Side-chain swaps in a minibinder against a DUF3067 protein

The target is a DUF3067 domain-containing protein from Synechococcales.

Target sequence: MATGPLTAAEVCALLQQRWGASYDVHLIQRRRRIYLQIMWCYLEQLSFPLDESTYMARLMDLVETVNQLGKGEAVRTWLRTTTDRPRLGKALSLPLL

Starting minibinder sequence: FPEGYSLGVEERFGRWFVVIYFGDKIVARLLTDEKTEEEARRYMRENRDFYREVVEAIIRNSQ

Modelled complex:
Amino acid sequence: MATGPLTAAEVCALLQQRWGASYDVHLIQRRRRIYLQIMWCYLEQLSFPLDESTYMARLMDLVETVNQLGKGEAVRTWLRTTTDRPRLGKALSLPLL
Amino acid sequence: FPEGYSLGVEERFGRWFVVIYFGDKIVARLLTDEKTEEEARRYMRENRDFYREVVEAIIRNSQ
Repeated sequence: MATGPLTAAEVCALLQQRWGASYDVHLIQRRRRIYLQIMWCYLEQLSFPLDESTYMARLMDLVETVNQLGKGEAVRTWLRTTTDRPRLGKALSLPLL
Repeated sequence: FPEGYSLGVEERFGRWFVVIYFGDKIVARLLTDEKTEEEARRYMRENRDFYREVVEAIIRNSQ
């Protein structure tokens, strides 16, 4: 499948292309909605608690859930087009459900 | 709850998730802020209607 499901490698590449850092990404529930959140902390920080392999494993789990919800293209498009960026104390959020 | 689907909790990489199963297969992991298994299970039960909605969305996408 040439343009198939979203992948962890693709998300990481998009983060690097857009903002130059491997920002932490979460799927979180708030007010009966699921959001994909891009946090302001990132893998390359000295204080970041996970190594690269663990970061990627978590991202793989996240992307699998996104694909199960049928939202891979929405995430891909948003990462390419969003006009904001992560900054201290302010995560970016994309509603998925 | 939709037939064949169930909920559980799992600790991965120091964080607790609510997990959606279809049969024995994990189909989704959703992060919680809970610090223990018991707290995560309570969160799961308190939000069961939400997780039912998530399962319904997964089913719609599979069709």

All structures and changes in binding here come from computation, and none has been measured.

The first mutant swaps binder Ala28 to Ser, in the third strand. Predicted affinity for the target is reduced. Alanine rests against target Thr65, and serine keeps that contact while adding a hydrogen bond. However, the backbone of neighbouring binder Arg29 loses its own hydrogen bond to Thr65, so the hydroxyl may just trade one bond for another while being costlier to take out of water. The starting design remains the parent, meaning the best design so far, on which the next mutant is built.

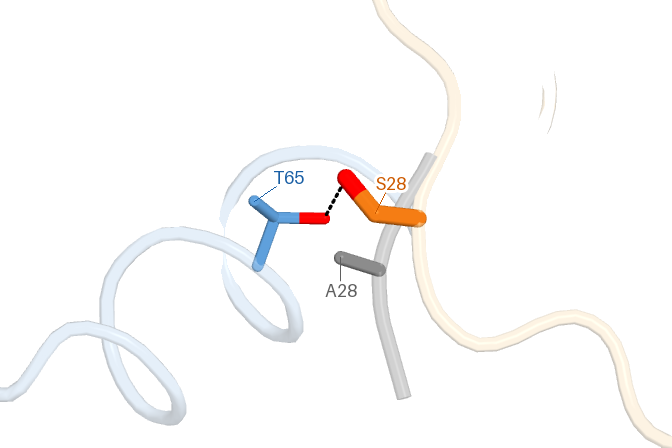
Ala28 to Ser beside target Thr65, with the old side chain in gray, the new one in orange and the target's residues in blue. In every panel, a dashed line is a polar contact in that particular model; only those that persist from model to model count as bonds in the text.

Next is Leu31 to His, further along the same binder strand, and the model estimates that binding hardly changes. Leucine lies against target His26, whereas histidine only grazes target Leu27, Ile28 and Gln29. Binder Tyr51 picks up a hydrogen bond to Gln29, which may offset the lost packing. The parent keeps its leucine.

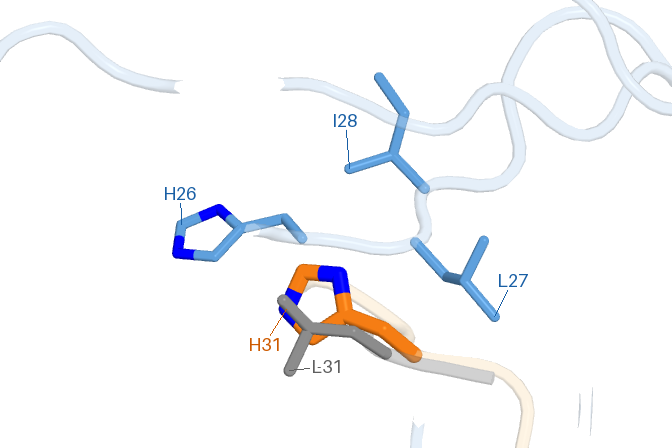
Leu31 to His, with target His26, Leu27 and Ile28.

For binder Leu30 to Phe, also in the third strand, the binding outlook is likely neutral. Both side chains press on target Ile34, and the ring reaches target Thr65 too. Elsewhere, binder Leu31 gains contact with target Ile28 while binder Val54 loses Ile34. There seems to be room for a larger hydrophobic group here but no net reward for it, and the swap is not kept.

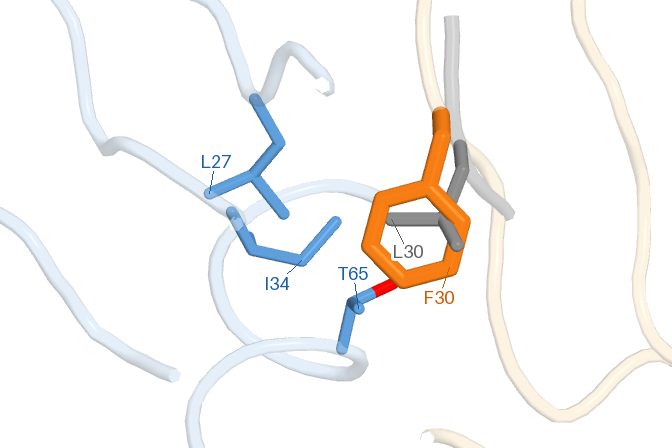
Leu30 to Phe, with target Leu27, Ile34 and Thr65.

The mutant combining Phe13 to Leu, in a binder loop, with Val27 to Glu, in the third strand, is predicted to bind worse. In the parent, Phe13 covers target Thr54, Ala57 and Arg58, and Val27 touches target Gln68. The mutant cannot be placed reliably on the target, so there are no new contacts to interpret. Losing the ring or introducing the charge could each be responsible, and both swaps are dropped.

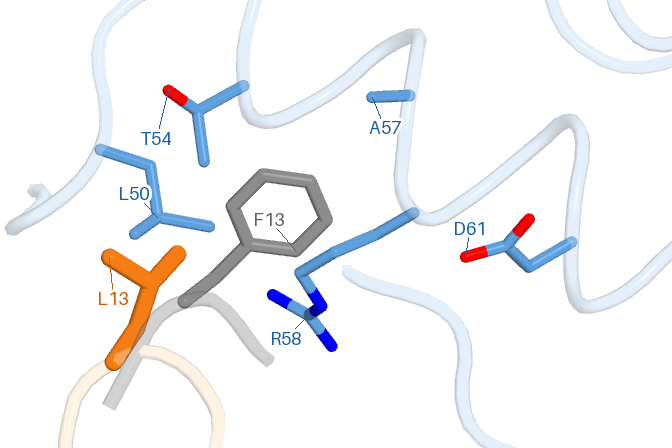
Phe13 to Leu, with target Leu50, Thr54, Ala57, Arg58 and Asp61.

With Ala57 to Ile, in the binder's helix, the design is predicted to rank far above the parent. Alanine reaches only target Leu97, while isoleucine contacts both Leu97 and Leu69. The likely explanation is that the larger branched side chain fills space between these leucines and shields their nonpolar surfaces from water.

Contacts shift further away as well. Binder Leu31 gains packing against target Ile28 and a hydrogen bond between its backbone and that of target Gln29, and binder Asp33 forms a salt bridge with target Arg30. Binder Phe50, Val54 and Asn61 each give up some packing, so part of the gain may come from how the whole binder settles. This mutant becomes the parent.

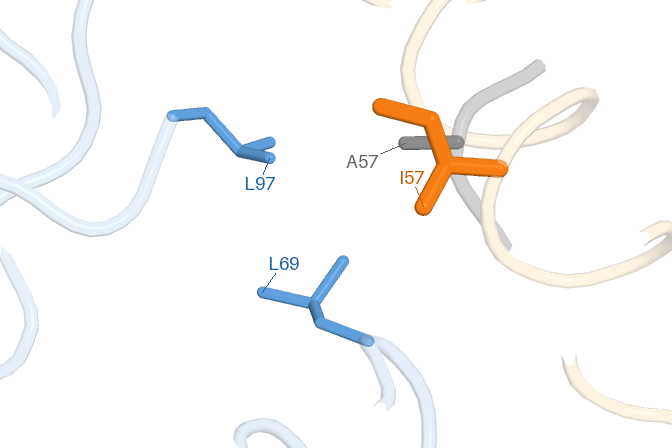
Ala57 to Ile, with target Leu69 and Leu97.

After Arg12 to Glu, in the binder's first strand, predicted affinity improves. Arginine forms a salt bridge with target Asp61, and glutamate pairs with target Arg58 instead. An acid plausibly suits this spot because the binder has other positive charge nearby, including Arg29, which now sits close to Arg58. The pose also adjusts: binder Phe13 leaves target Thr54 and Arg58 for Pro49, and target Thr65 exchanges its contact with binder Ala28 for a hydrogen bond to the backbone of binder Val27. Glu12 is carried forward along with Ile57.

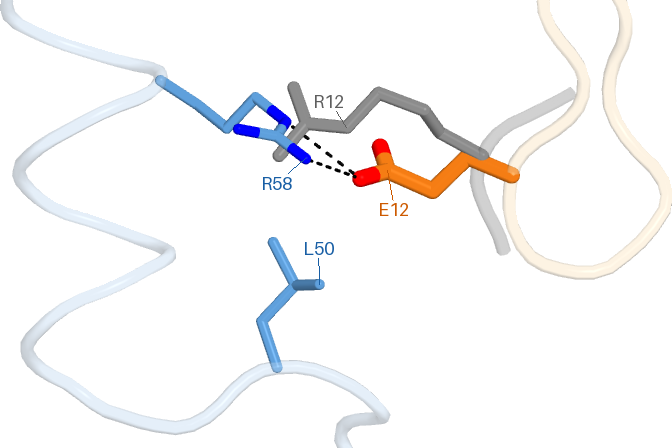
Arg12 to Glu, with the old binder laid onto the new pose and target Leu50 and Arg58 drawn.

The same charge reversal in the binder's second strand, Arg15 to Glu, is estimated to leave binding where it is. Either side chain only brushes target His26 in this comparison, which may be why the sign of the charge matters so little. Arg15 stays.

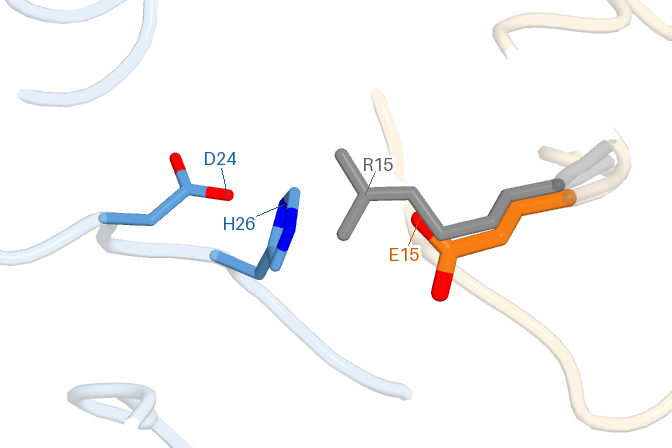
Arg15 to Glu, with target Asp24 and His26.

Binder Lys25 to Asn, in the third strand, has a neutral predicted outlook. Lysine makes a salt bridge with target Glu64, and the shorter, uncharged asparagine finds no lasting partner. Binder Asp33 meanwhile gains packing against target Arg30. That may compensate, or the bridge may be worth little, as is common when water competes for the charges. The parent is unchanged.

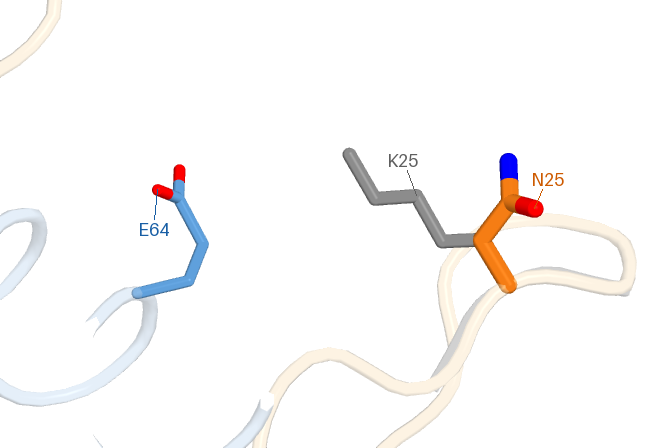
Lys25 to Asn, with target Glu64.

For the Val54 to Tyr mutant, in the binder's helix, the modelled interface binds far worse. Valine touches target Ile34 in this comparison, and tyrosine extends to target Leu69 and Leu97 as well. But binder Phe50 loses contact with target Arg33, and binder Asn61 loses its hydrogen bond to the backbone of Leu69. Binder Ile57 already occupies space by those leucines, so a bulky ring with a polar tip probably crowds the patch. Touching more residues need not mean fitting better, and valine is retained.

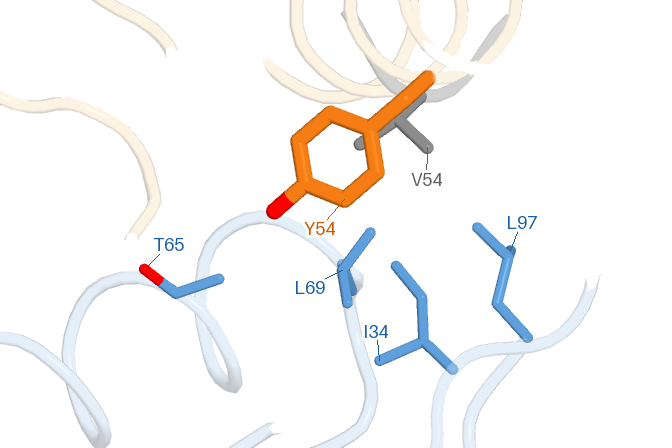
Val54 to Tyr, with target Ile34, Thr65, Leu69 and Leu97.

With Glu53 to Asp and Asn61 to Met together, both in the helix, the binder is expected to rank alongside the parent. Aspartate preserves the salt bridge to target Arg32 despite its shorter reach. Methionine gives up asparagine's hydrogen bonding to the backbone of target Gln68 and Leu69, and merely skims those residues and Gly70. That bonding appears dispensable, though the two swaps could be masking each other. Neither is kept.

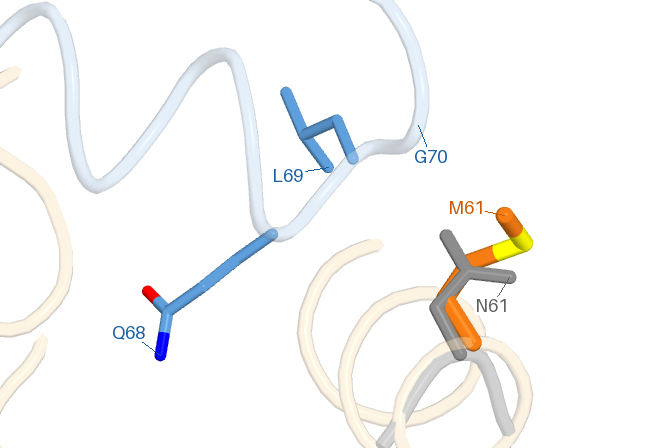
Asn61 to Met, with target Gln68, Leu69 and Gly70.

Predicted affinity after binder Leu30 to Ser is sharply reduced. Leucine's packing against target Ile34 disappears, and serine makes only glancing contact with target Leu27, Ile28 and Gln29. Hydrogen bonds around Gln29 also rearrange, with binder Tyr51 losing one and binder Tyr43 gaining one to its backbone. Since phenylalanine is tolerated here, the position seems to need hydrophobic bulk more than one exact shape. Leu30 stays.

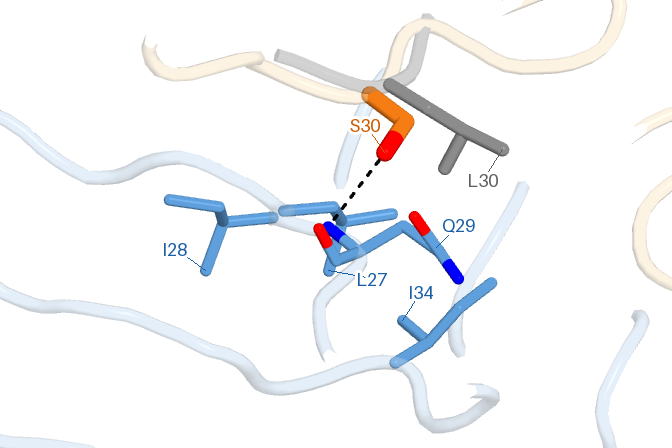
Leu30 to Ser, with target Leu27, Ile28, Gln29 and Ile34.

The next mutant pairs Glu12 to Ile with Leu30 to Glu in the binder, and the model estimates greatly diminished binding. It yields no trustworthy arrangement of the complex, so any explanation rests on the parent's contacts. Isoleucine cannot keep the salt bridge to target Arg58, and glutamate would put a charge where leucine meets target Ile34. The serine result makes position 30 a reasonable suspect, but this pair cannot apportion the loss. Both swaps are discarded.

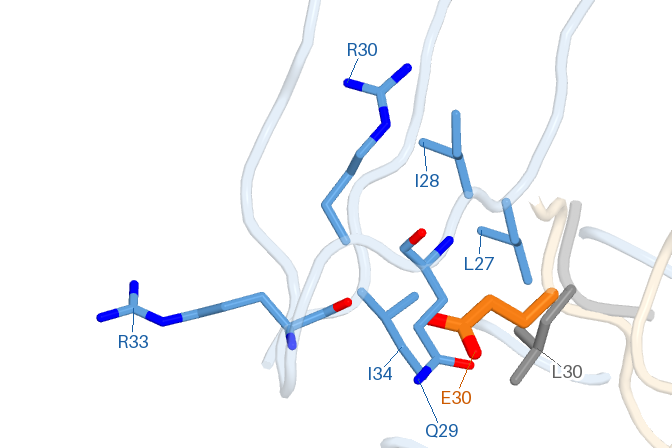
Leu30 to Glu, with the mutant laid onto the parent's pose and target Leu27, Ile28, Gln29, Arg30, Arg33 and Ile34 drawn.

When binder Arg15 to Lys is combined with Val27 to Tyr, the interface is predicted to bind far worse. Lysine, like arginine, is only marginally in touch with target His26. Tyrosine keeps the backbone hydrogen bond to target Thr65 and adds packing on target Gln68. These contacts do not explain the drop. The tolerance for glutamate at position 15 hints at the tyrosine, but neither swap is tested alone, and neither goes forward.

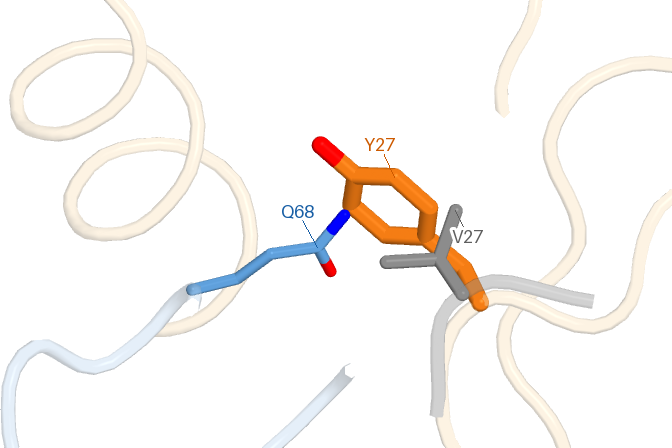
Val27 to Tyr, with target Gln68.

With Arg60 to Lys, in the helix, the binder is predicted to rank level with the parent. Neither side chain holds a contact with the target, and the positive charge is conserved, so the interface has little reason to respond. The parent keeps Arg60.

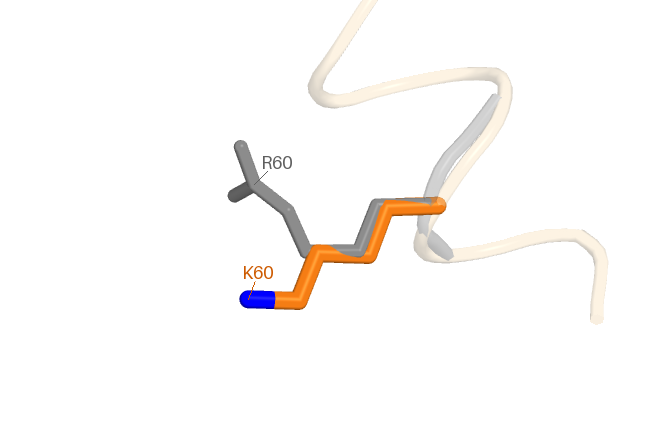
Arg60 to Lys, with no target residue near enough to draw.

After Phe50 to Leu, in the binder's helix, computed affinity falls. The ring spreads across target Gln29, Arg32, Arg33 and Ile34, and leucine holds all of these except Arg33. Binder Glu53 also loses its salt bridge to Arg32, although binder Leu30 gains contact with target Leu27. A broad aromatic face probably covers these long side chains better than a branched aliphatic group can. Phe50 is retained.

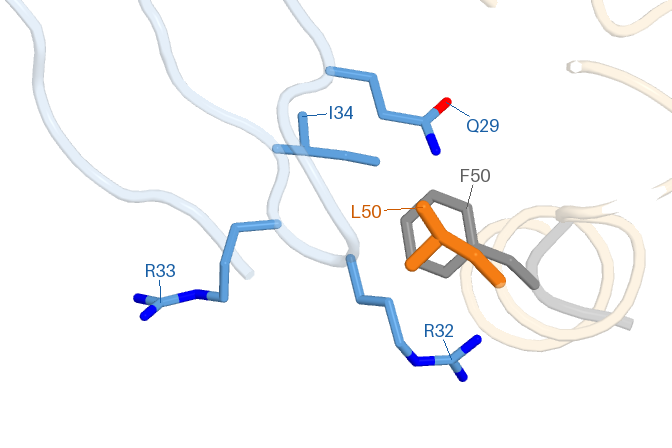
Phe50 to Leu, with target Gln29, Arg32, Arg33 and Ile34.

Val19 to Leu, in the binder's second strand, comes together with Tyr43 to Phe, in its helix, and the model estimates that the pair boosts binding. Position 19 has no persistent target contact before or after, so any effect there is presumably on the binder's own packing. At position 43, removing the hydroxyl removes a hydrogen bond to target Gln29, while the ring still lies against that residue. A less polar ring may be easier to bury, but the credit cannot be assigned to either swap. Both enter the new parent.

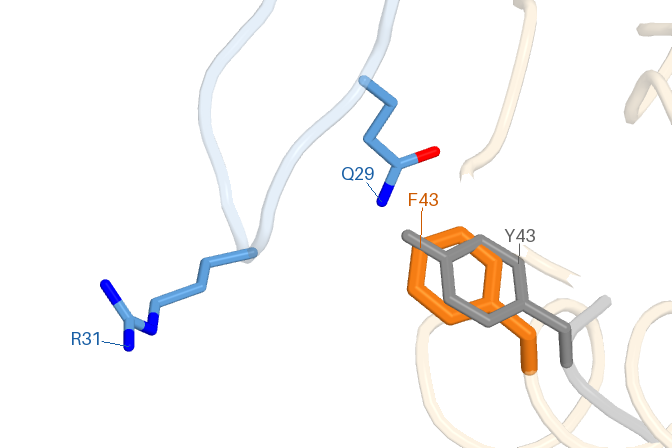
Tyr43 to Phe, with target Gln29 and Arg31.

Binder Glu53 to Phe is estimated to make no real difference to binding. The salt bridge to target Arg32 goes, and the ring settles against target Leu97. Arg32 finds other partners, hydrogen bonding to binder Asn47 and the backbone of binder Glu46. These gains may roughly balance the loss, and Glu53 remains in the parent.

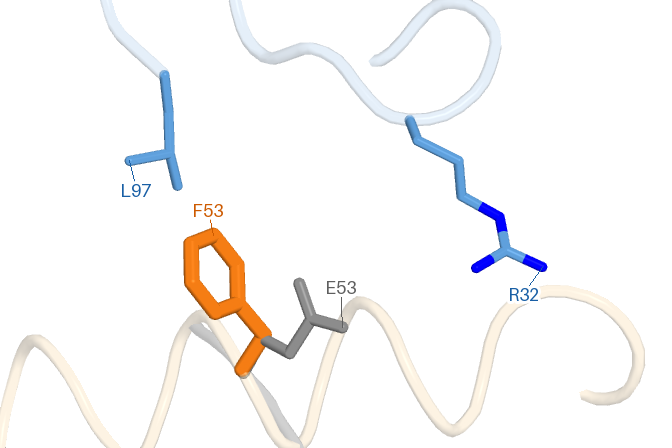
Glu53 to Phe, with target Arg32 and Leu97.

For binder Phe50 to Glu, the predicted binding outlook is strongly negative. Glutamate contacts target Arg32 and forms a salt bridge with it, but abandons target Gln29, Arg33 and Ile34. Binder Glu53 loses its own bridge to Arg32, so one ion pair simply replaces another. New packing by binder Asn47 on Gln29 and binder Val54 on Ile34 apparently cannot make up for the ring. Together with the leucine result, this suggests that nonpolar coverage matters more here than matching the nearby charge. The swap is rejected.

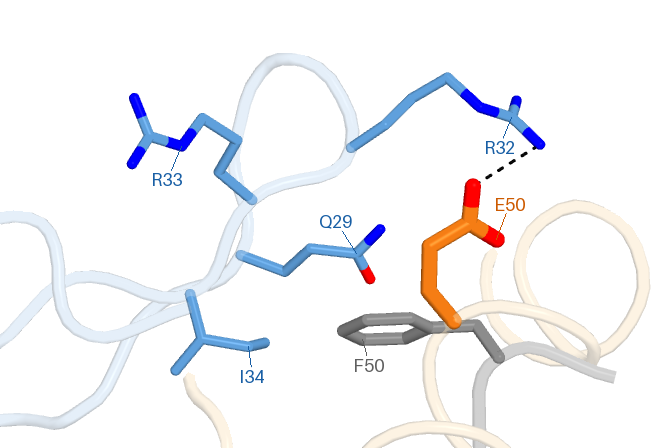
Phe50 to Glu, with target Gln29, Arg32, Arg33 and Ile34.

The best design overall carries Arg12 to Glu, Val19 to Leu, Tyr43 to Phe and Ala57 to Ile. It is predicted to bind far better than the starting design, and its interface is modelled with confidence.

Final sequence: FPEGYSLGVEEEFGRWFVLIYFGDKIVARLLTDEKTEEEARRFMRENRDFYREVVEIIIRNSQ

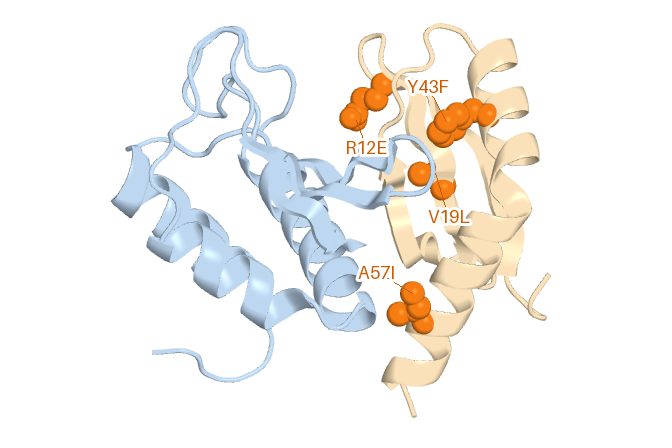
The whole final complex, with the target in pale blue, the binder in pale orange and the side chains that differ from the start as orange spheres.

What the predictions favor against this target is well-fitted hydrophobic coverage of its Ile34, Leu69 and Leu97. On the binder, that means isoleucine over alanine at 57, a large nonpolar residue such as leucine or phenylalanine at 30, an aromatic ring at 50 and a compact residue like valine at 54. In the best design, binder Ile58 adds packing on target Gln68 and Leu69, while the backbone of binder Leu31 pairs with the target strand at Leu27 and Gln29. Binder Phe43, against Gln29, is favored in combination with Leu19.

Among the charged binder positions, the predictions prefer glutamate to arginine at 12, facing target Arg58, whereas the salt bridges from 25 and 53 look replaceable. They disfavor serine at 28 or 30, tyrosine at 54, and leucine or especially glutamate at 50. Glutamate at 30 and glutamate or tyrosine at 27 also look risky, though that evidence comes only from paired swaps. Above all, they argue against giving up good nonpolar packing to gain a polar contact.